Interviewer: An arginine on one of the target's helices has several antibody side chains gathered around it. It belongs to bacterial large ribosomal subunit protein uL30, and the binder is an antibody Fv.

Target: MAEKKKSKLKITLVKSLIGRPETQRRTVRALGLTRMHQTVEQNDVPQIRGMVNRIRHLVKVEEA

Starting design: VH: EVQLQQSGAELVRPGASVKLSCTASGFTFTSHSIHWVKQRPEQGLEWIGRILPKNGNTRYAPKFQDKATITADTSSNTAYLQLSSLTSEDTAVYYCTRYSSDRRFVLDYWGQGTTLTVSS VL: DIQMTQTTSSLSASLGDRVTISCRASQDISDLLNWYQQKPDGTVKLLIYYASDLASGVPSRFSGSGSGTDYSLTISNLEQEDIATYFCQQMFSLVYTFGGGTKLEIK

How does the site look?

Designer: That arginine, R49, meets H:F105, L:L32, L:M91 and L:Y96, while E63, on a strand, forms a salt bridge with H:R50. H: and L: mark the binder's heavy and light chains, each numbered sequentially; unprefixed residues are the target's. Every structure is computed, and every effect reflects a model's interface score, not a measurement.

Interviewer: What does L:D31N do?

Designer: The aspartate, in CDR-L1, only grazes N53. The edit is neutral by the score, so the starting design remains the template, our best so far. Asparagine grazes N53 too, suggesting that this charge matters little.

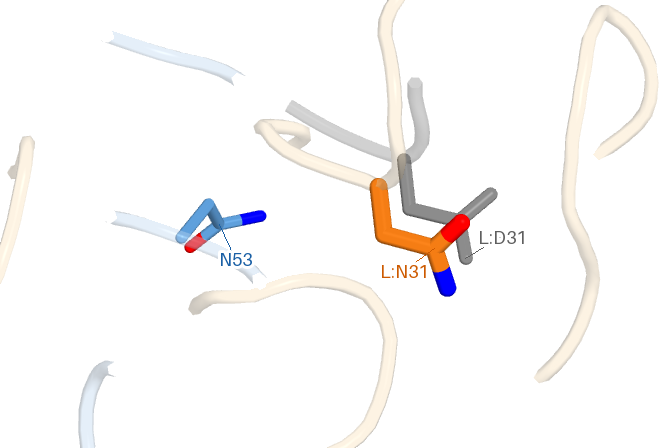
L:D31N beside N53, with the old side chain gray, the new one orange and the target blue. In every panel, a dashed line is a polar contact in that particular model; the text follows the consensus of the predictions, so the two can differ.

Interviewer: And H:R59F+L:M91D?

Designer: H:R59, in CDR-H2, hydrogen-bonds to S7 but sits near the like charge of R49. L:M91, in CDR-L3, makes a backbone hydrogen bond to R49. The variant is predicted to bind far more weakly. The model cannot place it reliably, and this pair alone cannot tell us which edit is responsible.

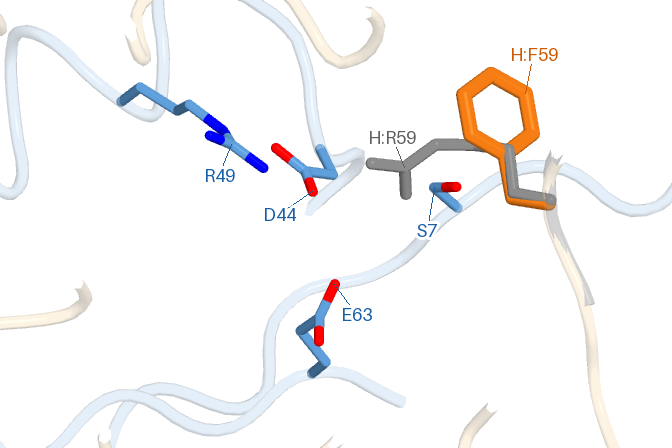
H:R59F near S7, D44, R49 and E63, laid onto the template's pose.

Interviewer: What about H:D102N?

Designer: This CDR-H3 aspartate brushes K60 and V61. Predicted binding is about the same. Asparagine brushes only K60, and the aspartate's attraction to that lysine apparently contributes little.

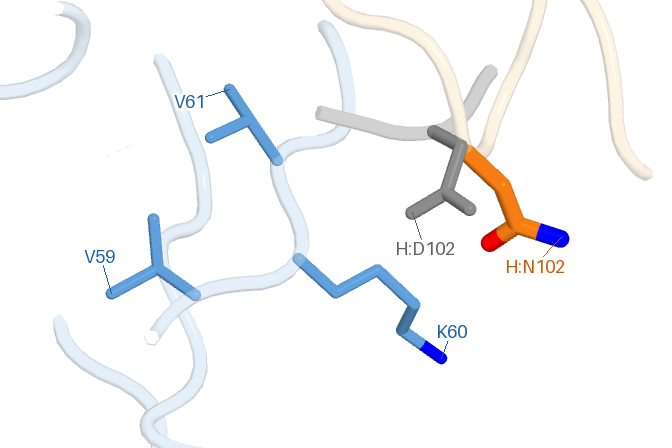
H:D102N beside V59, K60 and V61.

Interviewer: What does L:M91D do alone?

Designer: It replaces the methionine whose backbone bonds to R49, and is computed to be strongly unfavorable, with no reliable pose. It suffices to explain the earlier pair's loss, leaving H:R59F unjudged. An acid near arginine sounds attractive, but a partly buried carboxylate may lose more in shedding water than it recovers.

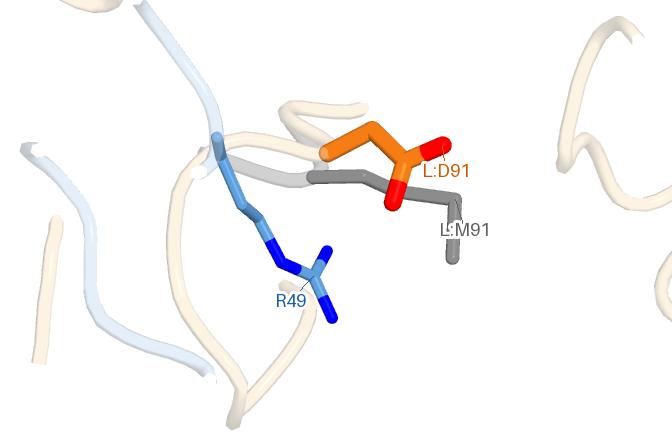
L:M91D near R49, laid onto the template's pose.

Interviewer: How does L:Y96R fare?

Designer: The CDR-L3 tyrosine both hydrogen-bonds to R49 and lies against it. The variant is inferior by the score. Its placement is uncertain, but it probably trades those contacts for repulsion between two arginines.

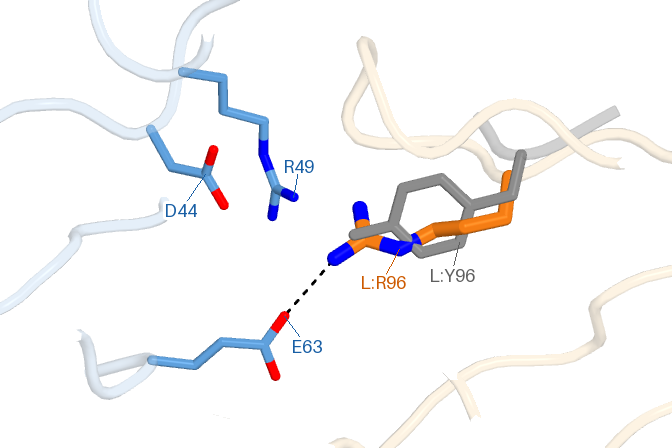
L:Y96R near D44, R49 and E63.

Interviewer: And L:S30M?

Designer: This CDR-L1 serine has a backbone hydrogen bond to N53. The score hardly moves. Methionine rests against G50 instead, perhaps exchanging one modest contact for another.

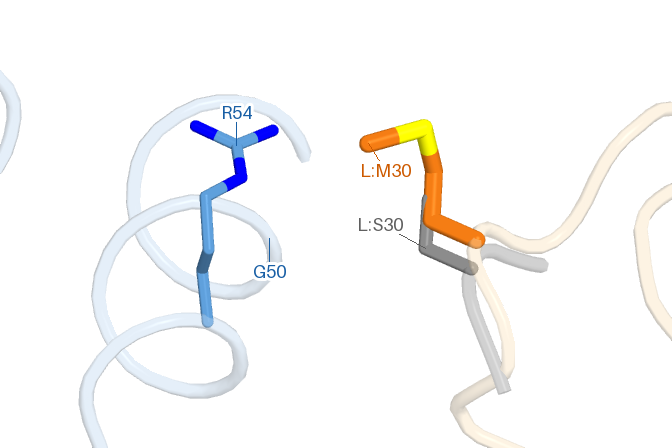
L:S30M near G50 and R54.

Interviewer: What happens with H:S33R?

Designer: The serine, in CDR-H1, hydrogen-bonds to E63. The edit is predicted to diminish binding, and no dependable pose emerges. E63 already pairs with H:R50, so another long cation may crowd a spot that suits a small donor.

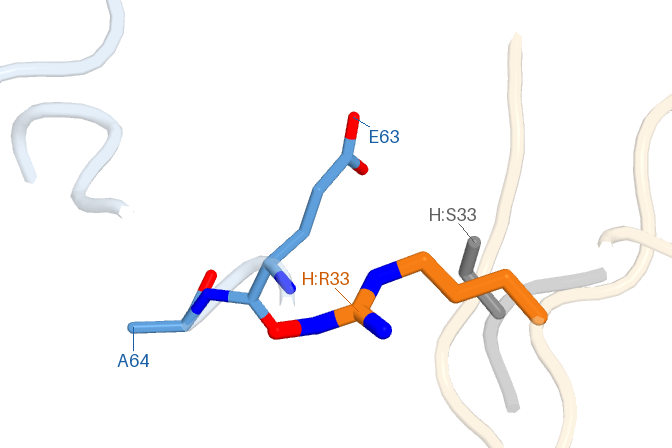
H:S33R beside E63 and A64.

Interviewer: What about L:L32K?

Designer: The CDR-L1 leucine lies against R49 and N53. This variant is predicted to bind much more weakly. The model finds no convincing arrangement; lysine likely gives up nonpolar packing while bringing positive charge close to R49.

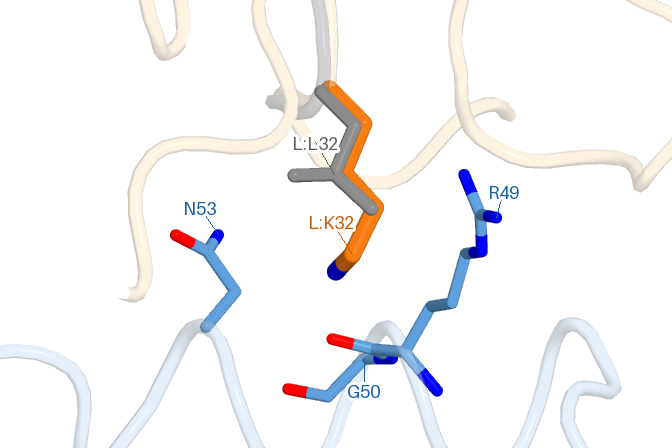
L:L32K near R49, G50 and N53, laid onto the template's pose.

Interviewer: And L:S30A?

Designer: This is again the serine with the backbone bond to N53. Predicted binding is essentially unchanged. Alanine keeps that bond, and with methionine also tolerated, the side chain seems to matter little.

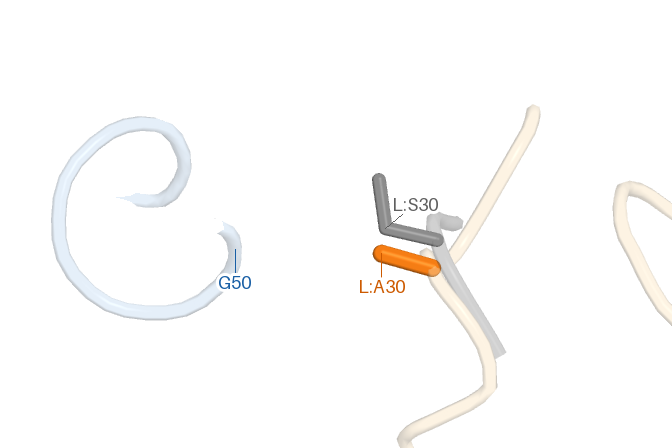
L:S30A near G50.

Interviewer: What does H:L52R do?

Designer: The leucine, in CDR-H2, presses against E63 and A64. The edit is computed to be unfavorable, so the template is still the starting design. With the pose unresolved, I can only infer that the leucine's packing is worth more than another charge near E63.

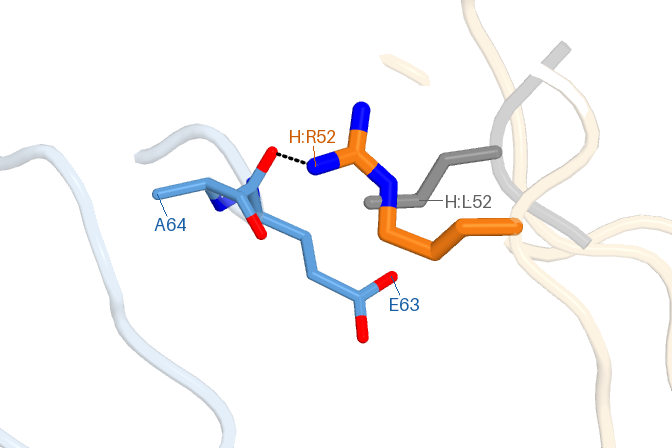
H:L52R beside E63 and A64.

Interviewer: How about L:L94F?

Designer: This CDR-L3 leucine touches D44. The edit is predicted to boost binding, and the variant becomes the template. Phenylalanine has no consistent target contact, while H:R59 now leans on S7 instead of hydrogen-bonding to it and is no longer close to R49. Reduced repulsion could help, but the ring's own contacts don't explain the gain.

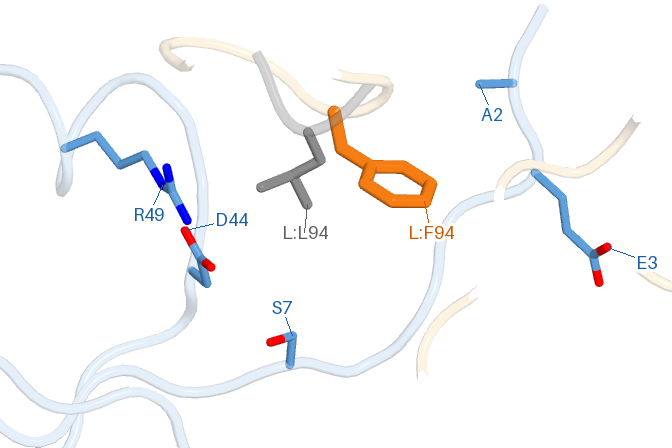
L:L94F with A2, E3, S7, D44 and R49.

Interviewer: And L:F92Y?

Designer: The phenylalanine, also in CDR-L3, sits against P46. The variant is superior by the score and takes over as the template. Tyrosine keeps the contact, as aromatic rings often do with proline, while L:Y50 loses touch with N53. The hydroxyl may suit a partly exposed position, though no new bond accounts for the improvement.

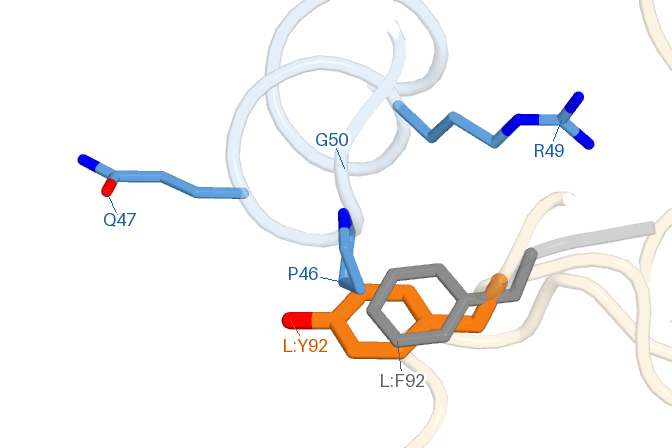
L:F92Y near P46, Q47, R49 and G50.

Interviewer: What about L:M91S?

Designer: The methionine still has its backbone bond to R49. The edit is computed to be neutral, and the template stays. Serine preserves the bond, so the earlier trouble with aspartate probably comes from its charge rather than from losing methionine's bulk.

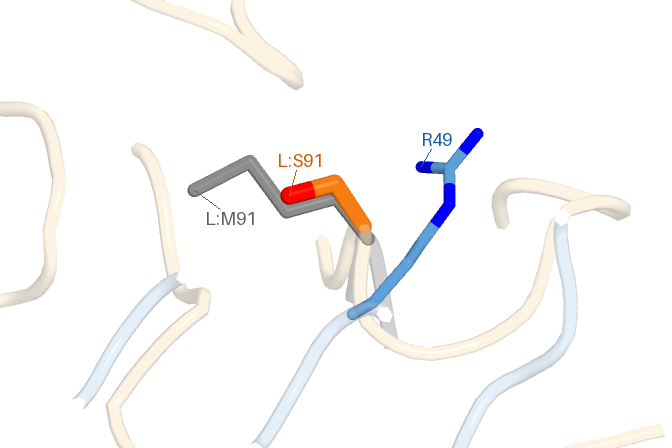
L:M91S beside R49.

Interviewer: How does H:R104V fare?

Designer: This CDR-H3 arginine rests on V61. The variant is predicted to bind more weakly. Yet valine touches V52 and R56 as well as V61. Meanwhile H:R59 regains its bond to S7 and its closeness to R49. That repulsion or an altered loop shape might outweigh the extra packing.

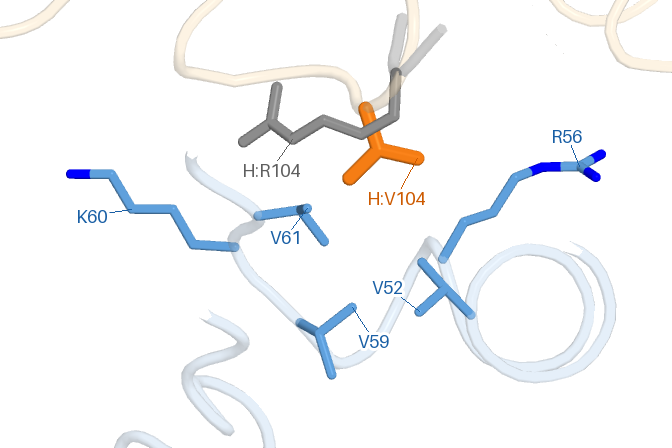
H:R104V with V52, R56, V59, K60 and V61.

Interviewer: And H:F105E?

Designer: The neighboring phenylalanine nestles against L9, R49 and V52. The variant is far inferior by the score, with no trustworthy pose. Glutamate presumably cannot replace a ring on this largely hydrophobic patch, even with R49 nearby.

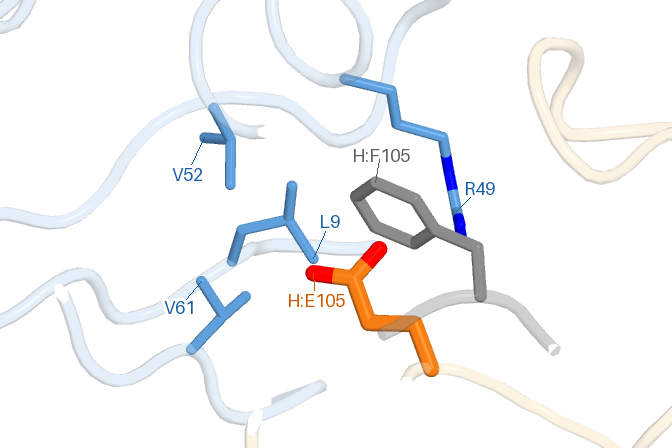
H:F105E near L9, R49, V52 and V61.

Interviewer: What about H:R104P+L:M91S?

Designer: The old arginine rests on V61, and the methionine's backbone bonds to R49. The pair is predicted to bind more tightly and becomes the template. Proline and serine keep those respective contacts. Since L:M91S alone is neutral, proline is the likelier contributor, although the two may cooperate. Valine also removes the charge and fares worse, so I suspect proline helps by holding the loop in a suitable shape.

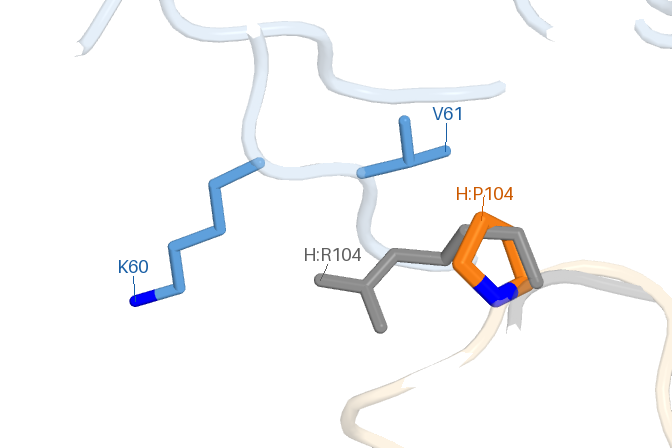
H:R104P beside K60 and V61.

Interviewer: Which design is best overall?

Designer: That one, carrying H:R104P+L:M91S+L:F92Y+L:L94F. It is predicted to bind far more tightly than the start, with a confidently modelled interface.

Final design: VH: EVQLQQSGAELVRPGASVKLSCTASGFTFTSHSIHWVKQRPEQGLEWIGRILPKNGNTRYAPKFQDKATITADTSSNTAYLQLSSLTSEDTAVYYCTRYSSDRPFVLDYWGQGTTLTVSS VL: DIQMTQTTSSLSASLGDRVTISCRASQDISDLLNWYQQKPDGTVKLLIYYASDLASGVPSRFSGSGSGTDYSLTISNLEQEDIATYFCQQSYSFVYTFGGGTKLEIK

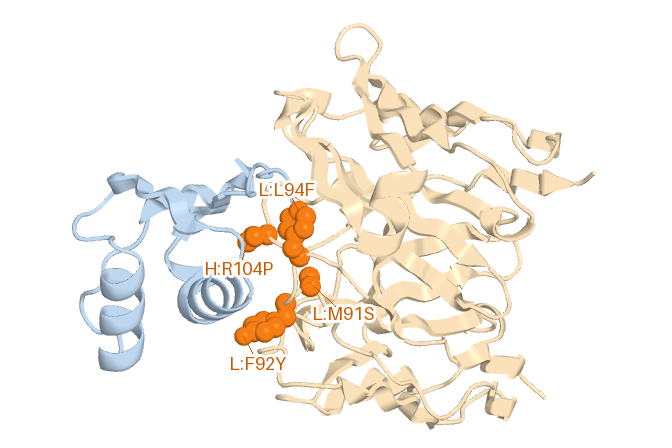
The final complex, with the target pale blue, the binder pale orange and the changed side chains as orange spheres.

Interviewer: So what does this target want from a binder?

Designer: The predictions favor a largely uncharged setting for R49: an aromatic ring at H:105 that also covers L9 and V52, leucine at L:32, a hydrogen-bonding tyrosine at L:96, and a neutral residue at L:91 keeping the backbone bond. Around E63 they favor a small donor at H:33 and nonpolar packing at H:52, beside the H:R50 salt bridge. That bridge and the one from L:D53 to R56 persist, though neither is probed by an edit.

They also favor tyrosine at L:92 against P46, phenylalanine at L:94 and, probably, proline rather than valine at H:104. L:30, L:31 and H:102 tolerate the edits tried. The thing to avoid is putting charge in place of close packing or a short hydrogen-bonding side chain, even when an opposite charge lies nearby on the target.